# A nanobody against a Streptomyces nucleotidyltransferase domain-containing protein

The site on this Streptomyces nucleotidyltransferase domain-containing protein mixes several kinds of chemistry. Arginines lie near acidic residues, leucines and aromatic rings interrupt the charged surface, and helices border stretches of strand. A binder has to cover the nonpolar parts while compensating every charged or polar group from which it displaces water.

Target sequence: MMDMRSLITLLRETASSEFLDSFWVVYLFGSARGGLRADSDVDLILVYGCGREEMARRFRLNACRRAWDAYGVQLDITLLNKEEEEDVGFVARERAVLILGSSESLTR

Starting nanobody (VHH, 120 residues): EVQLVESGGRLVRTGGSLRLSCAASGLTFSIHEMSWFRQAPGKEREVVADIFASGRLTWHADFVKGRFTISRDNAKNTVYLQMNSLKPEDTAVYYCARQGGAGPGGAHHWGQGTQVTVSS

This is the structural model for those sequences.
Amino acid sequence: MMDMRSLITLLRETASSEFLDSFWVVYLFGSARGGLRADSDVDLILVYGCGREEMARRFRLNACRRAWDAYGVQLDITLLNKEEEEDVGFVARERAVLILGSSESLTR
Amino acid sequence: EVQLVESGGRLVRTGGSLRLSCAASGLTFSIHEMSWFRQAPGKEREVVADIFASGRLTWHADFVKGRFTISRDNAKNTVYLQMNSLKPEDTAVYYCARQGGAGPGGAHHWGQGTQVTVSS
Repeated sequence: MMDMRSLITLLRETASSEFLDSFWVVYLFGSARGGLRADSDVDLILVYGCGREEMARRFRLNACRRAWDAYGVQLDITLLNKEEEEDVGFVARERAVLILGSSESLTR
Repeated sequence: EVQLVESGGRLVRTGGSLRLSCAASGLTFSIHEMSWFRQAPGKEREVVADIFASGRLTWHADFVKGRFTISRDNAKNTVYLQMNSLKPEDTAVYYCARQGGAGPGGAHHWGQGTQVTVSS
């Protein structure tokens, strides 16, 4: 069973291969905020810099594949660029928890 | 409750055109990547096209490239598939999906599908 440390490690390794110094941050929301469970999806939000849509899609593809191959876990990753998130406010509305981000994202 | 309802599937002749629609409810549509899949008789469900939340980036499978175009209207909570130059091998049930991951478990919400039949 995947724990939070394993999830963060998987996401960091995946992000390192896809994003350089670009802005990105990953939030956790939904039931997994109270703990990772084997019988439910892990709901995540990636907020990324505008113009990085192809990198975001590759990140999701690779993260989902790695989580499934290593742990049999389904990730449900919502992709939003910064402008989209600013318009919708989805992170705040869902009370999503920051779990990982680029150095640039940590100042926000 | 998330609901995805496809429409527009019908019988068309080879070389014809058709536009499919998928109306979404129960979610904040504008933040989700959406996809079209299809399943022909005796075959596994396969991805046809994807579209990002903003609508600026799309992807199309090679077997439909140049013939099909995915698009979306976030004000109407609707995703579309424009299908041109239809061939008999395009005959399938077409499904709209909210994409949350990759592989067999990557799409987390599905519509009930709409039948497209292409005759000679």

Residues are numbered sequentially along each chain, without an antibody numbering scheme. All structures were computer models, and every effect on binding was predicted from them rather than measured. Each step made one or more replacements in the current lead, the best design up to that point, and was judged against it.

## The CDR3 loop

Step 1 combined G100Y/A102Y/H108N, and the thing to know about this set is that it weakened the predicted interaction with the target. It put aromatic rings at two small CDR3 positions and exchanged a histidine for an amide. Neither the starting nanobody nor the variant could be placed reliably on the target, so no contact explained the decline, and no single replacement could be blamed.

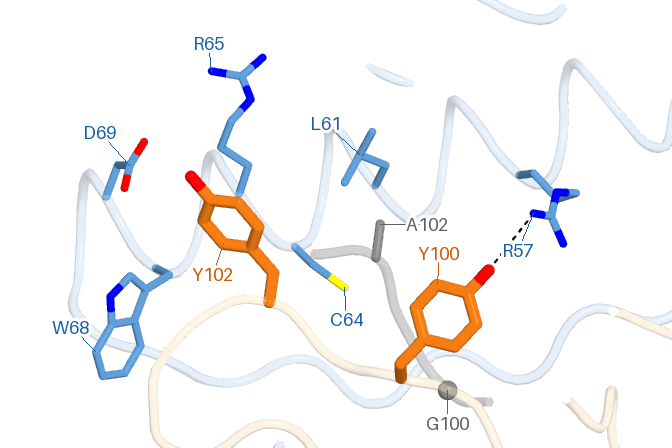
G100Y and A102Y near target Arg57, Leu61, Cys64 and Trp68, with the old binder laid onto the new pose, old side chains in gray, new ones in orange and target residues in blue. Here and below, any dashes link polar atoms that lie close in one sampled model; the text goes by what most predictions agree on, which may be fewer bonds.

In step 2, variant G101Q behaved in the models as a compromised binder. Glutamine added a polar side chain and removed some of the backbone freedom that glycine gives a loop. The binding orientation remained uncertain, which left the cause open, and the starting design stayed the current lead.

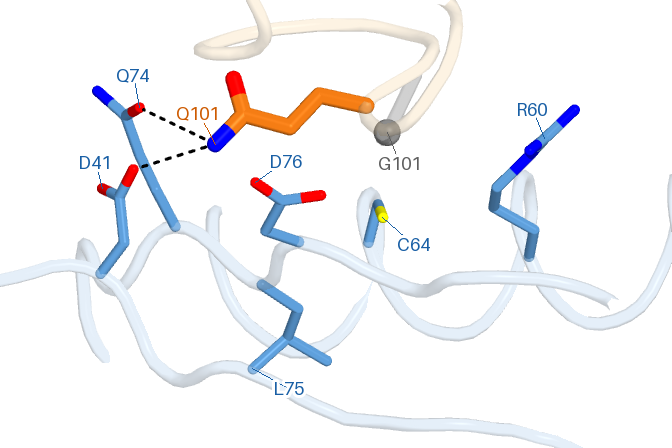
G101Q with target Asp41, Arg60, Cys64 and Gln74 to Asp76.

What the Q99D/G100Y/H108I variant of step 3 did to predicted binding was reduce it. CDR3 received a negative charge, an aromatic ring and a branched hydrophobic side chain all at once. Again there was no dependable model of the complex in which to examine them, and none was kept.

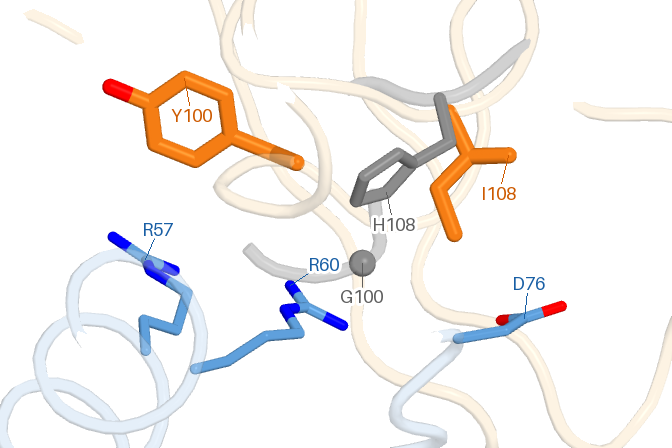
G100Y and H108I near target Arg57, Arg60 and Asp76, with the old binder laid onto the new pose.

For G100Y alone, in step 4, binding was expected to be weaker than the current lead's. The placement was still unresolved, but this variant showed that tyrosine at binder position 100 was unfavorable by itself. It may therefore have contributed to the losses in steps 1 and 3, although that did not clear the replacements accompanying it.

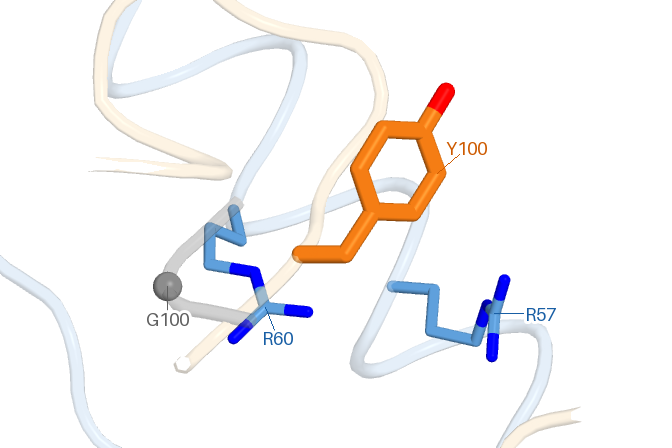
G100Y beside target Arg57 and Arg60, with the old binder superimposed on the new pose.

Step 5 was H108M: a far better binder, by prediction. The nanobody now took up a well-defined position, with its Met108 lying against Gln74 and Asp76 on a target strand. Methionine is flexible and unbranched, and it can settle against the carbon portions of polar side chains, so it plausibly fitted here better than a rigid, polar histidine ring. H108M was carried forward in the new lead.

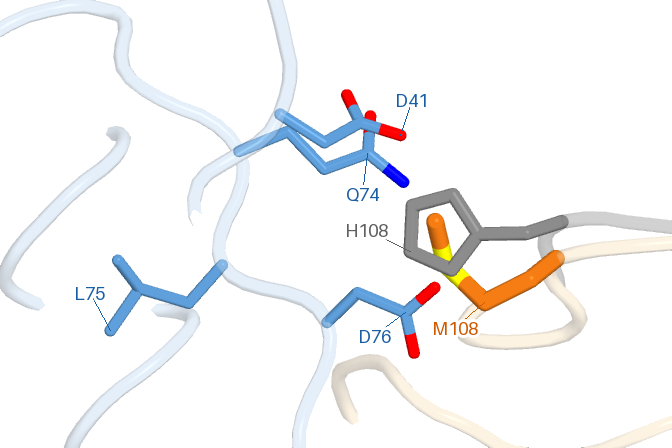
H108M with target Asp41, Gln74, Leu75 and Asp76.

## CDR1 and CDR2

Step 6 introduced H32I, which greatly weakened the computed interaction. The binder's His32, in CDR1, had only grazed target Thr78, yet with isoleucine the complex no longer had a reliable arrangement. So marginal a contact did not account for the loss. Histidine may have helped to shape the loop in a way that a branched aliphatic residue could not, and it was retained.

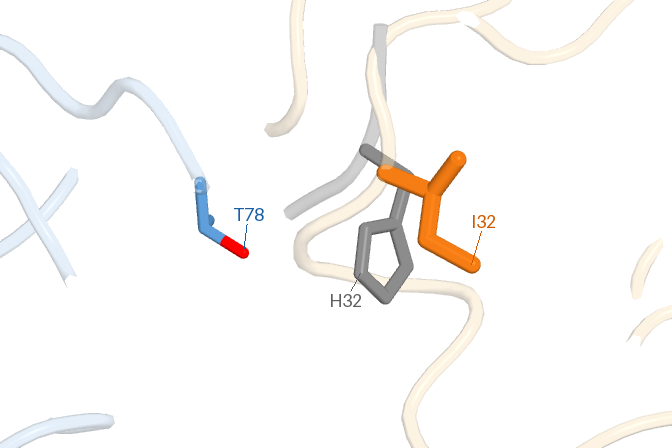
H32I next to target Thr78.

In step 7, variant I31V/F52W/L57P behaved as an improved binder in the predictions. In CDR1, Val31 covered the same largely nonpolar target patch as isoleucine had, made of Thr78, Leu80, Val88 and Phe90. In CDR2, Trp52 kept phenylalanine's contacts with target Glu53 and Arg57 and also reached Leu79. The binder's Pro57 only brushed target Glu53, where leucine had rested more fully. The gain could not be assigned to any one replacement, and all three passed into the current lead.

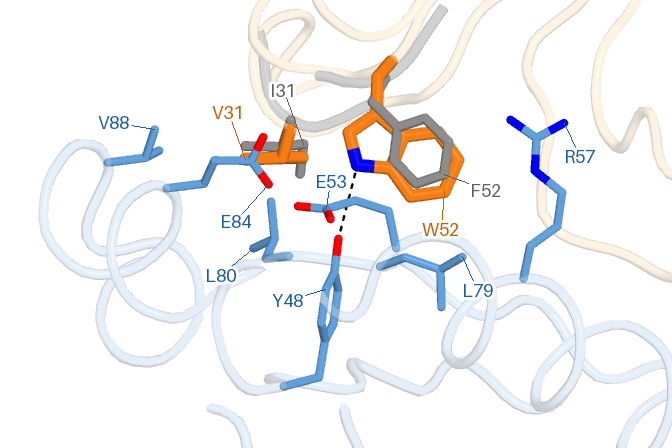
I31V and F52W among target Glu53, Arg57, Leu79, Leu80 and Val88.

Step 8 made the reversal W52F, and what it did to predicted binding was improve it greatly. The binder's Phe52 lay against target Glu53, Arg57 and Leu79, just as tryptophan had, so the contacts did not explain the difference. Perhaps the smaller ring fitted the same space with less strain.

This variant became the current lead. It differed from the step 5 design only by I31V/L57P, so that pair was beneficial as a unit, whereas tryptophan had been a liability carried along with it.

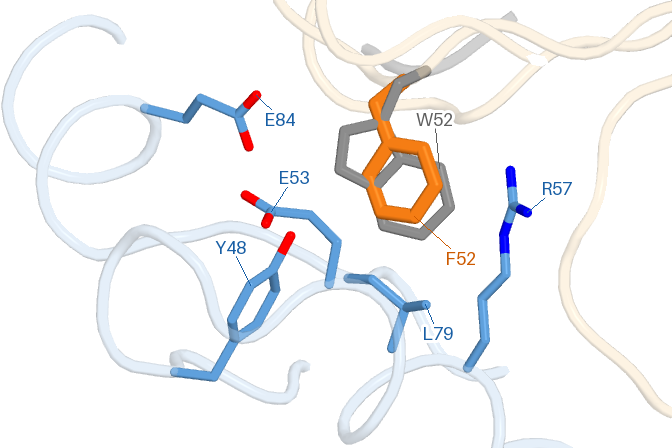
W52F with target Tyr48, Glu53, Arg57, Leu79 and Glu84.

## Around the target's Arg57, Arg60 and Ile77

For the H32D/E33M/G100D variant of step 9, binding was expected to be far weaker than the current lead's. The binder's Glu33 had formed salt bridges with target Arg57 and Arg60, its Gly100 had made a main-chain hydrogen bond to the backbone of target Ile77, and its His32 had lightly touched Thr78. The variant could not be positioned with any certainty. Methionine cannot pair with arginine as a carboxylate does, which offered one likely cause, but either new aspartate could also have done harm.

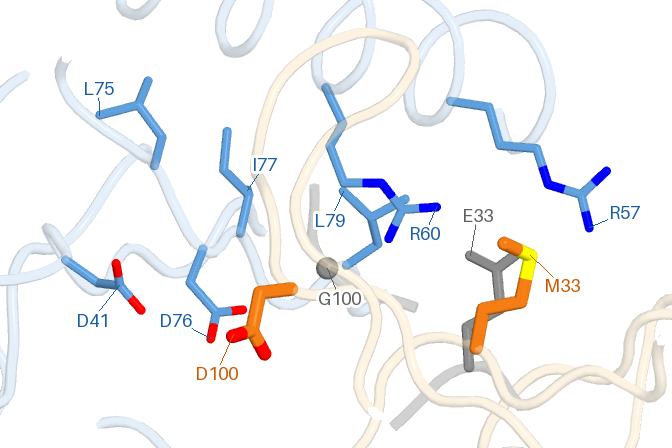
E33M and G100D near target Arg57, Arg60, Asp76 and Ile77, with the variant laid onto the earlier design's pose.

Step 10 was G100A: a much worse binder in the models. The backbone hydrogen bond to target Ile77 survived, but elsewhere in CDR3, Met108 lost its contact with target Asp76. Alanine adds only a methyl group, so the size of the penalty suggested that this position either had very little room or needed a backbone conformation that favors glycine. Both readings also fitted the earlier result with tyrosine.

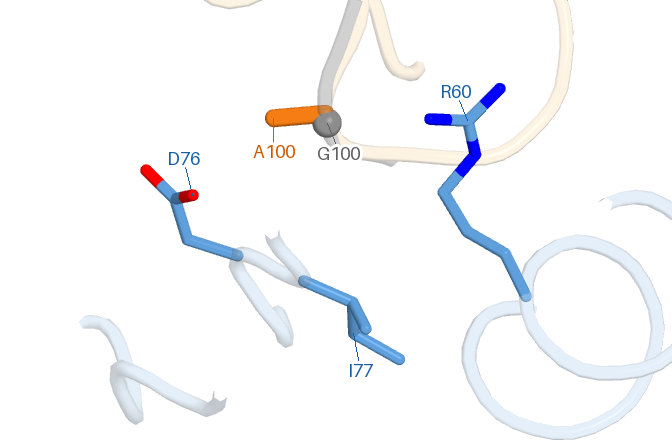
G100A beside target Arg60, Asp76 and Ile77.

The thing to know about Q99H, in step 11, is that it sharply weakened the predicted interaction. The binder's Gln99, in CDR3, had made only glancing contact with target Arg60, whereas histidine pressed against it. The added contact thus gave no warning of the result. One possibility was that the ring disturbed an arginine already paired with the binder's Glu33, although no loss of that salt bridge was seen. Gln99 stayed.

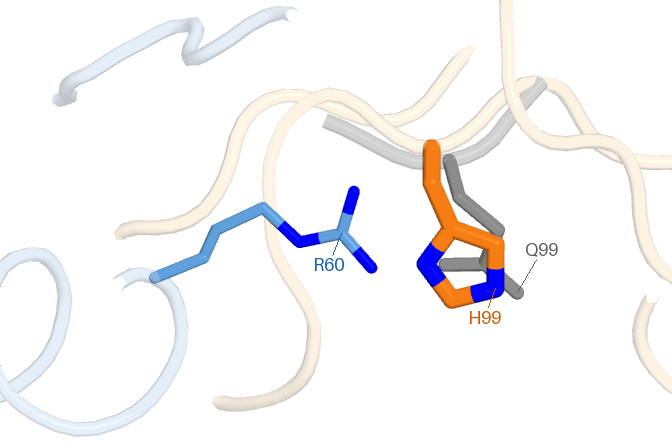
Q99H next to target Arg60.

In step 12, variant D50Q behaved computationally as a binder about equivalent to the current lead. Asp50, in CDR2, had formed a salt bridge with target Arg57, and glutamine made a hydrogen bond to the same residue. A neutral polar partner was apparently enough here, perhaps because the binder's Glu33 also supplied a countercharge to that arginine. With no clear gain, Asp50 was kept.

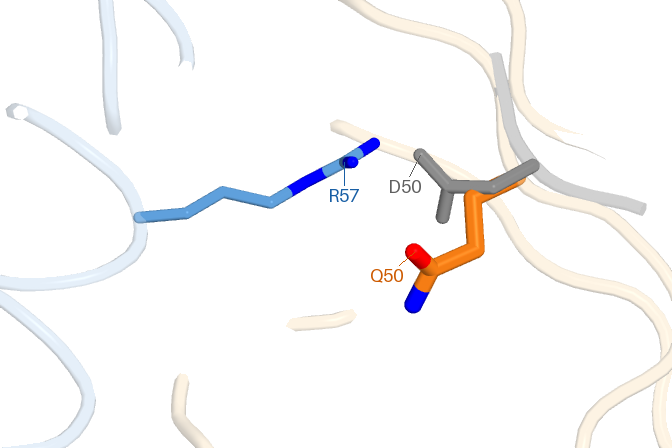
D50Q facing target Arg57.

What G100K did to modelled binding in step 13 was reduce it severely. Lysine formed a salt bridge with Asp41 in a target loop and lay against target Asp76, but the backbone hydrogen bond to Ile77 disappeared. The binder's Met108 also came away from target Gln74 and Asp76, and its Phe52 from Leu79. Accommodating the long side chain seemed to have shifted the interface as far away as CDR2, at a cost that the new charge pair did not repay.

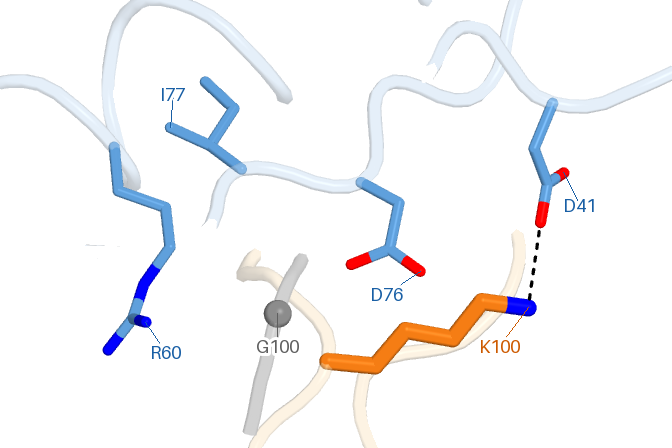
G100K with target Asp41, Arg60, Asp76 and Ile77.

## From the target's Asp76 to Phe90

For the R98S variant of step 14, the expectation was much weaker binding than the current lead's. Arg98, in CDR3, had formed a salt bridge with target Asp76, the same strand residue that the binder's Met108 rested on. Serine has neither the reach nor the charge to reproduce that pairing, and the variant had no trustworthy placement. The salt bridge probably helped to anchor CDR3, though arginine may also have supported the loop's own shape.

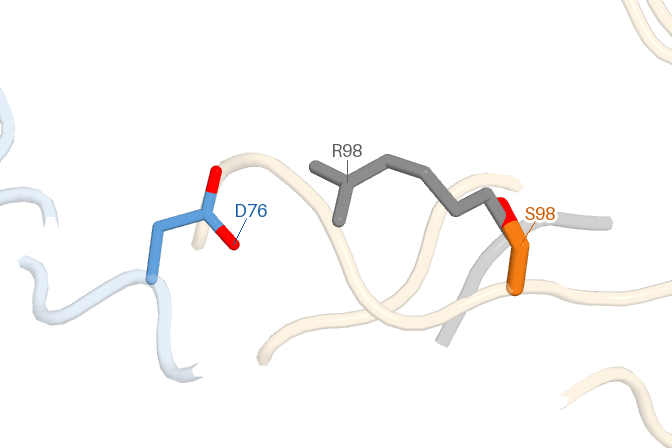
R98S opposite target Asp76.

Step 15 was V31T: a far worse predicted binder. The binder's Val31 had sat against target Thr78, Leu80, Val88 and Phe90, and with threonine no convincing complex emerged. The two side chains have nearly the same shape, but threonine carries a hydroxyl in place of a methyl group. Since both isoleucine and valine had occupied this patch, the likely problem was the cost of burying a polar group among mostly nonpolar neighbors.

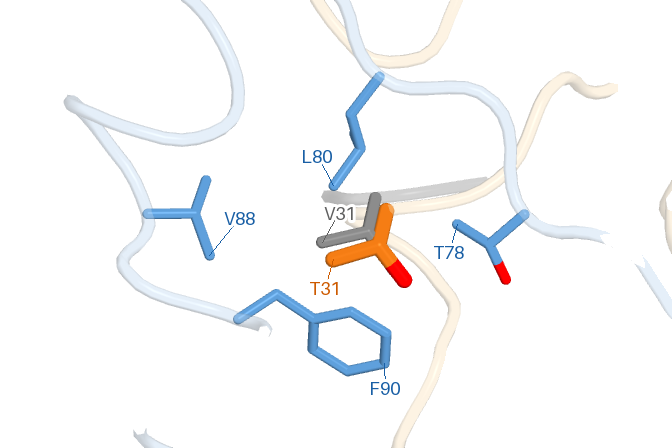
V31T among target Thr78, Leu80, Val88 and Phe90, with the variant laid onto the earlier design's pose.

Step 16 combined V31T/A53R/G100H, which greatly weakened the predicted interaction. In the current lead, Val31 had covered the nonpolar patch, Ala53 of CDR2 had just reached target Leu80 and Glu84, and Gly100 had bonded to the backbone of target Ile77. The variant's orientation was unresolved. V31T had already been harmful alone, as had other side chains at position 100, so the result said little about arginine at binder position 53. The lead was unchanged.

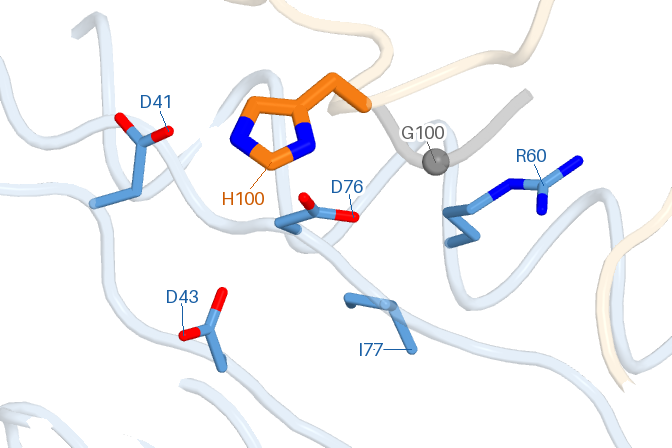
G100H near target Asp41, Asp43, Arg60, Asp76 and Ile77, with the variant superimposed on the earlier design's pose.

## The whole interface

The best design of the series was the one from step 8. It carried I31V/L57P/H108M relative to the starting nanobody and was predicted to bind far better, with a confidently modelled interface.

Final sequence: EVQLVESGGRLVRTGGSLRLSCAASGLTFSVHEMSWFRQAPGKEREVVADIFASGRPTWHADFVKGRFTISRDNAKNTVYLQMNSLKPEDTAVYYCARQGGAGPGGAMHWGQGTQVTVSS

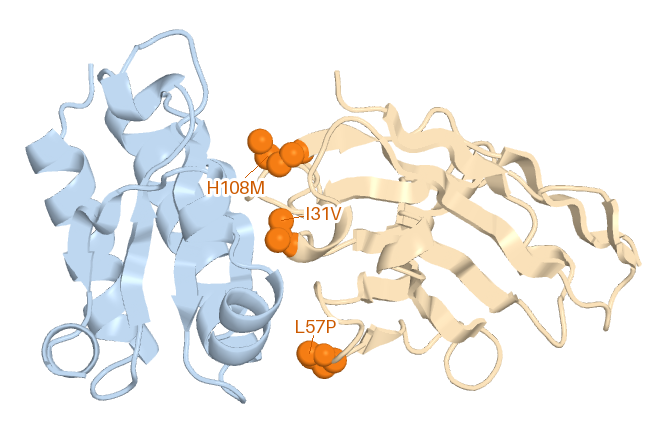
The whole final complex, with the target in pale blue, the binder in pale orange and the side chains that differ from the start as orange spheres.

Along the target strand, the predictions favored a CDR3 with arginine at 98 to pair with Asp76, glycine at 100 to bond with the Ile77 backbone, and a flexible, nonpolar methionine at 108 against Gln74 and Asp76. On the patch around target Leu80, Val88 and Phe90, they favored an aliphatic residue at binder position 31. Valine there was supported jointly with the binder's Pro57, which lay against target Glu53 in the final model.

Target Arg57 and Arg60 were met by the binder's acidic Glu33, although it was never replaced alone, while binder position 50 accepted either aspartate or glutamine. At binder position 52, phenylalanine was much preferred to tryptophan. The final model also placed the binder's Thr28 on target Phe90, its Ser54 in hydrogen bonds with Glu84, and its Ala102 against Leu61 and Cys64, but no step isolated their contributions.

The predictions argued against every side chain tried at binder position 100, a hydroxyl at 31, serine in place of Arg98, and the replacements H32I and Q99H, even though those last two positions made little contact. They favored keeping the backbone pairing, the charge partners and the nonpolar patch intact over adding bulk to reach more of the target.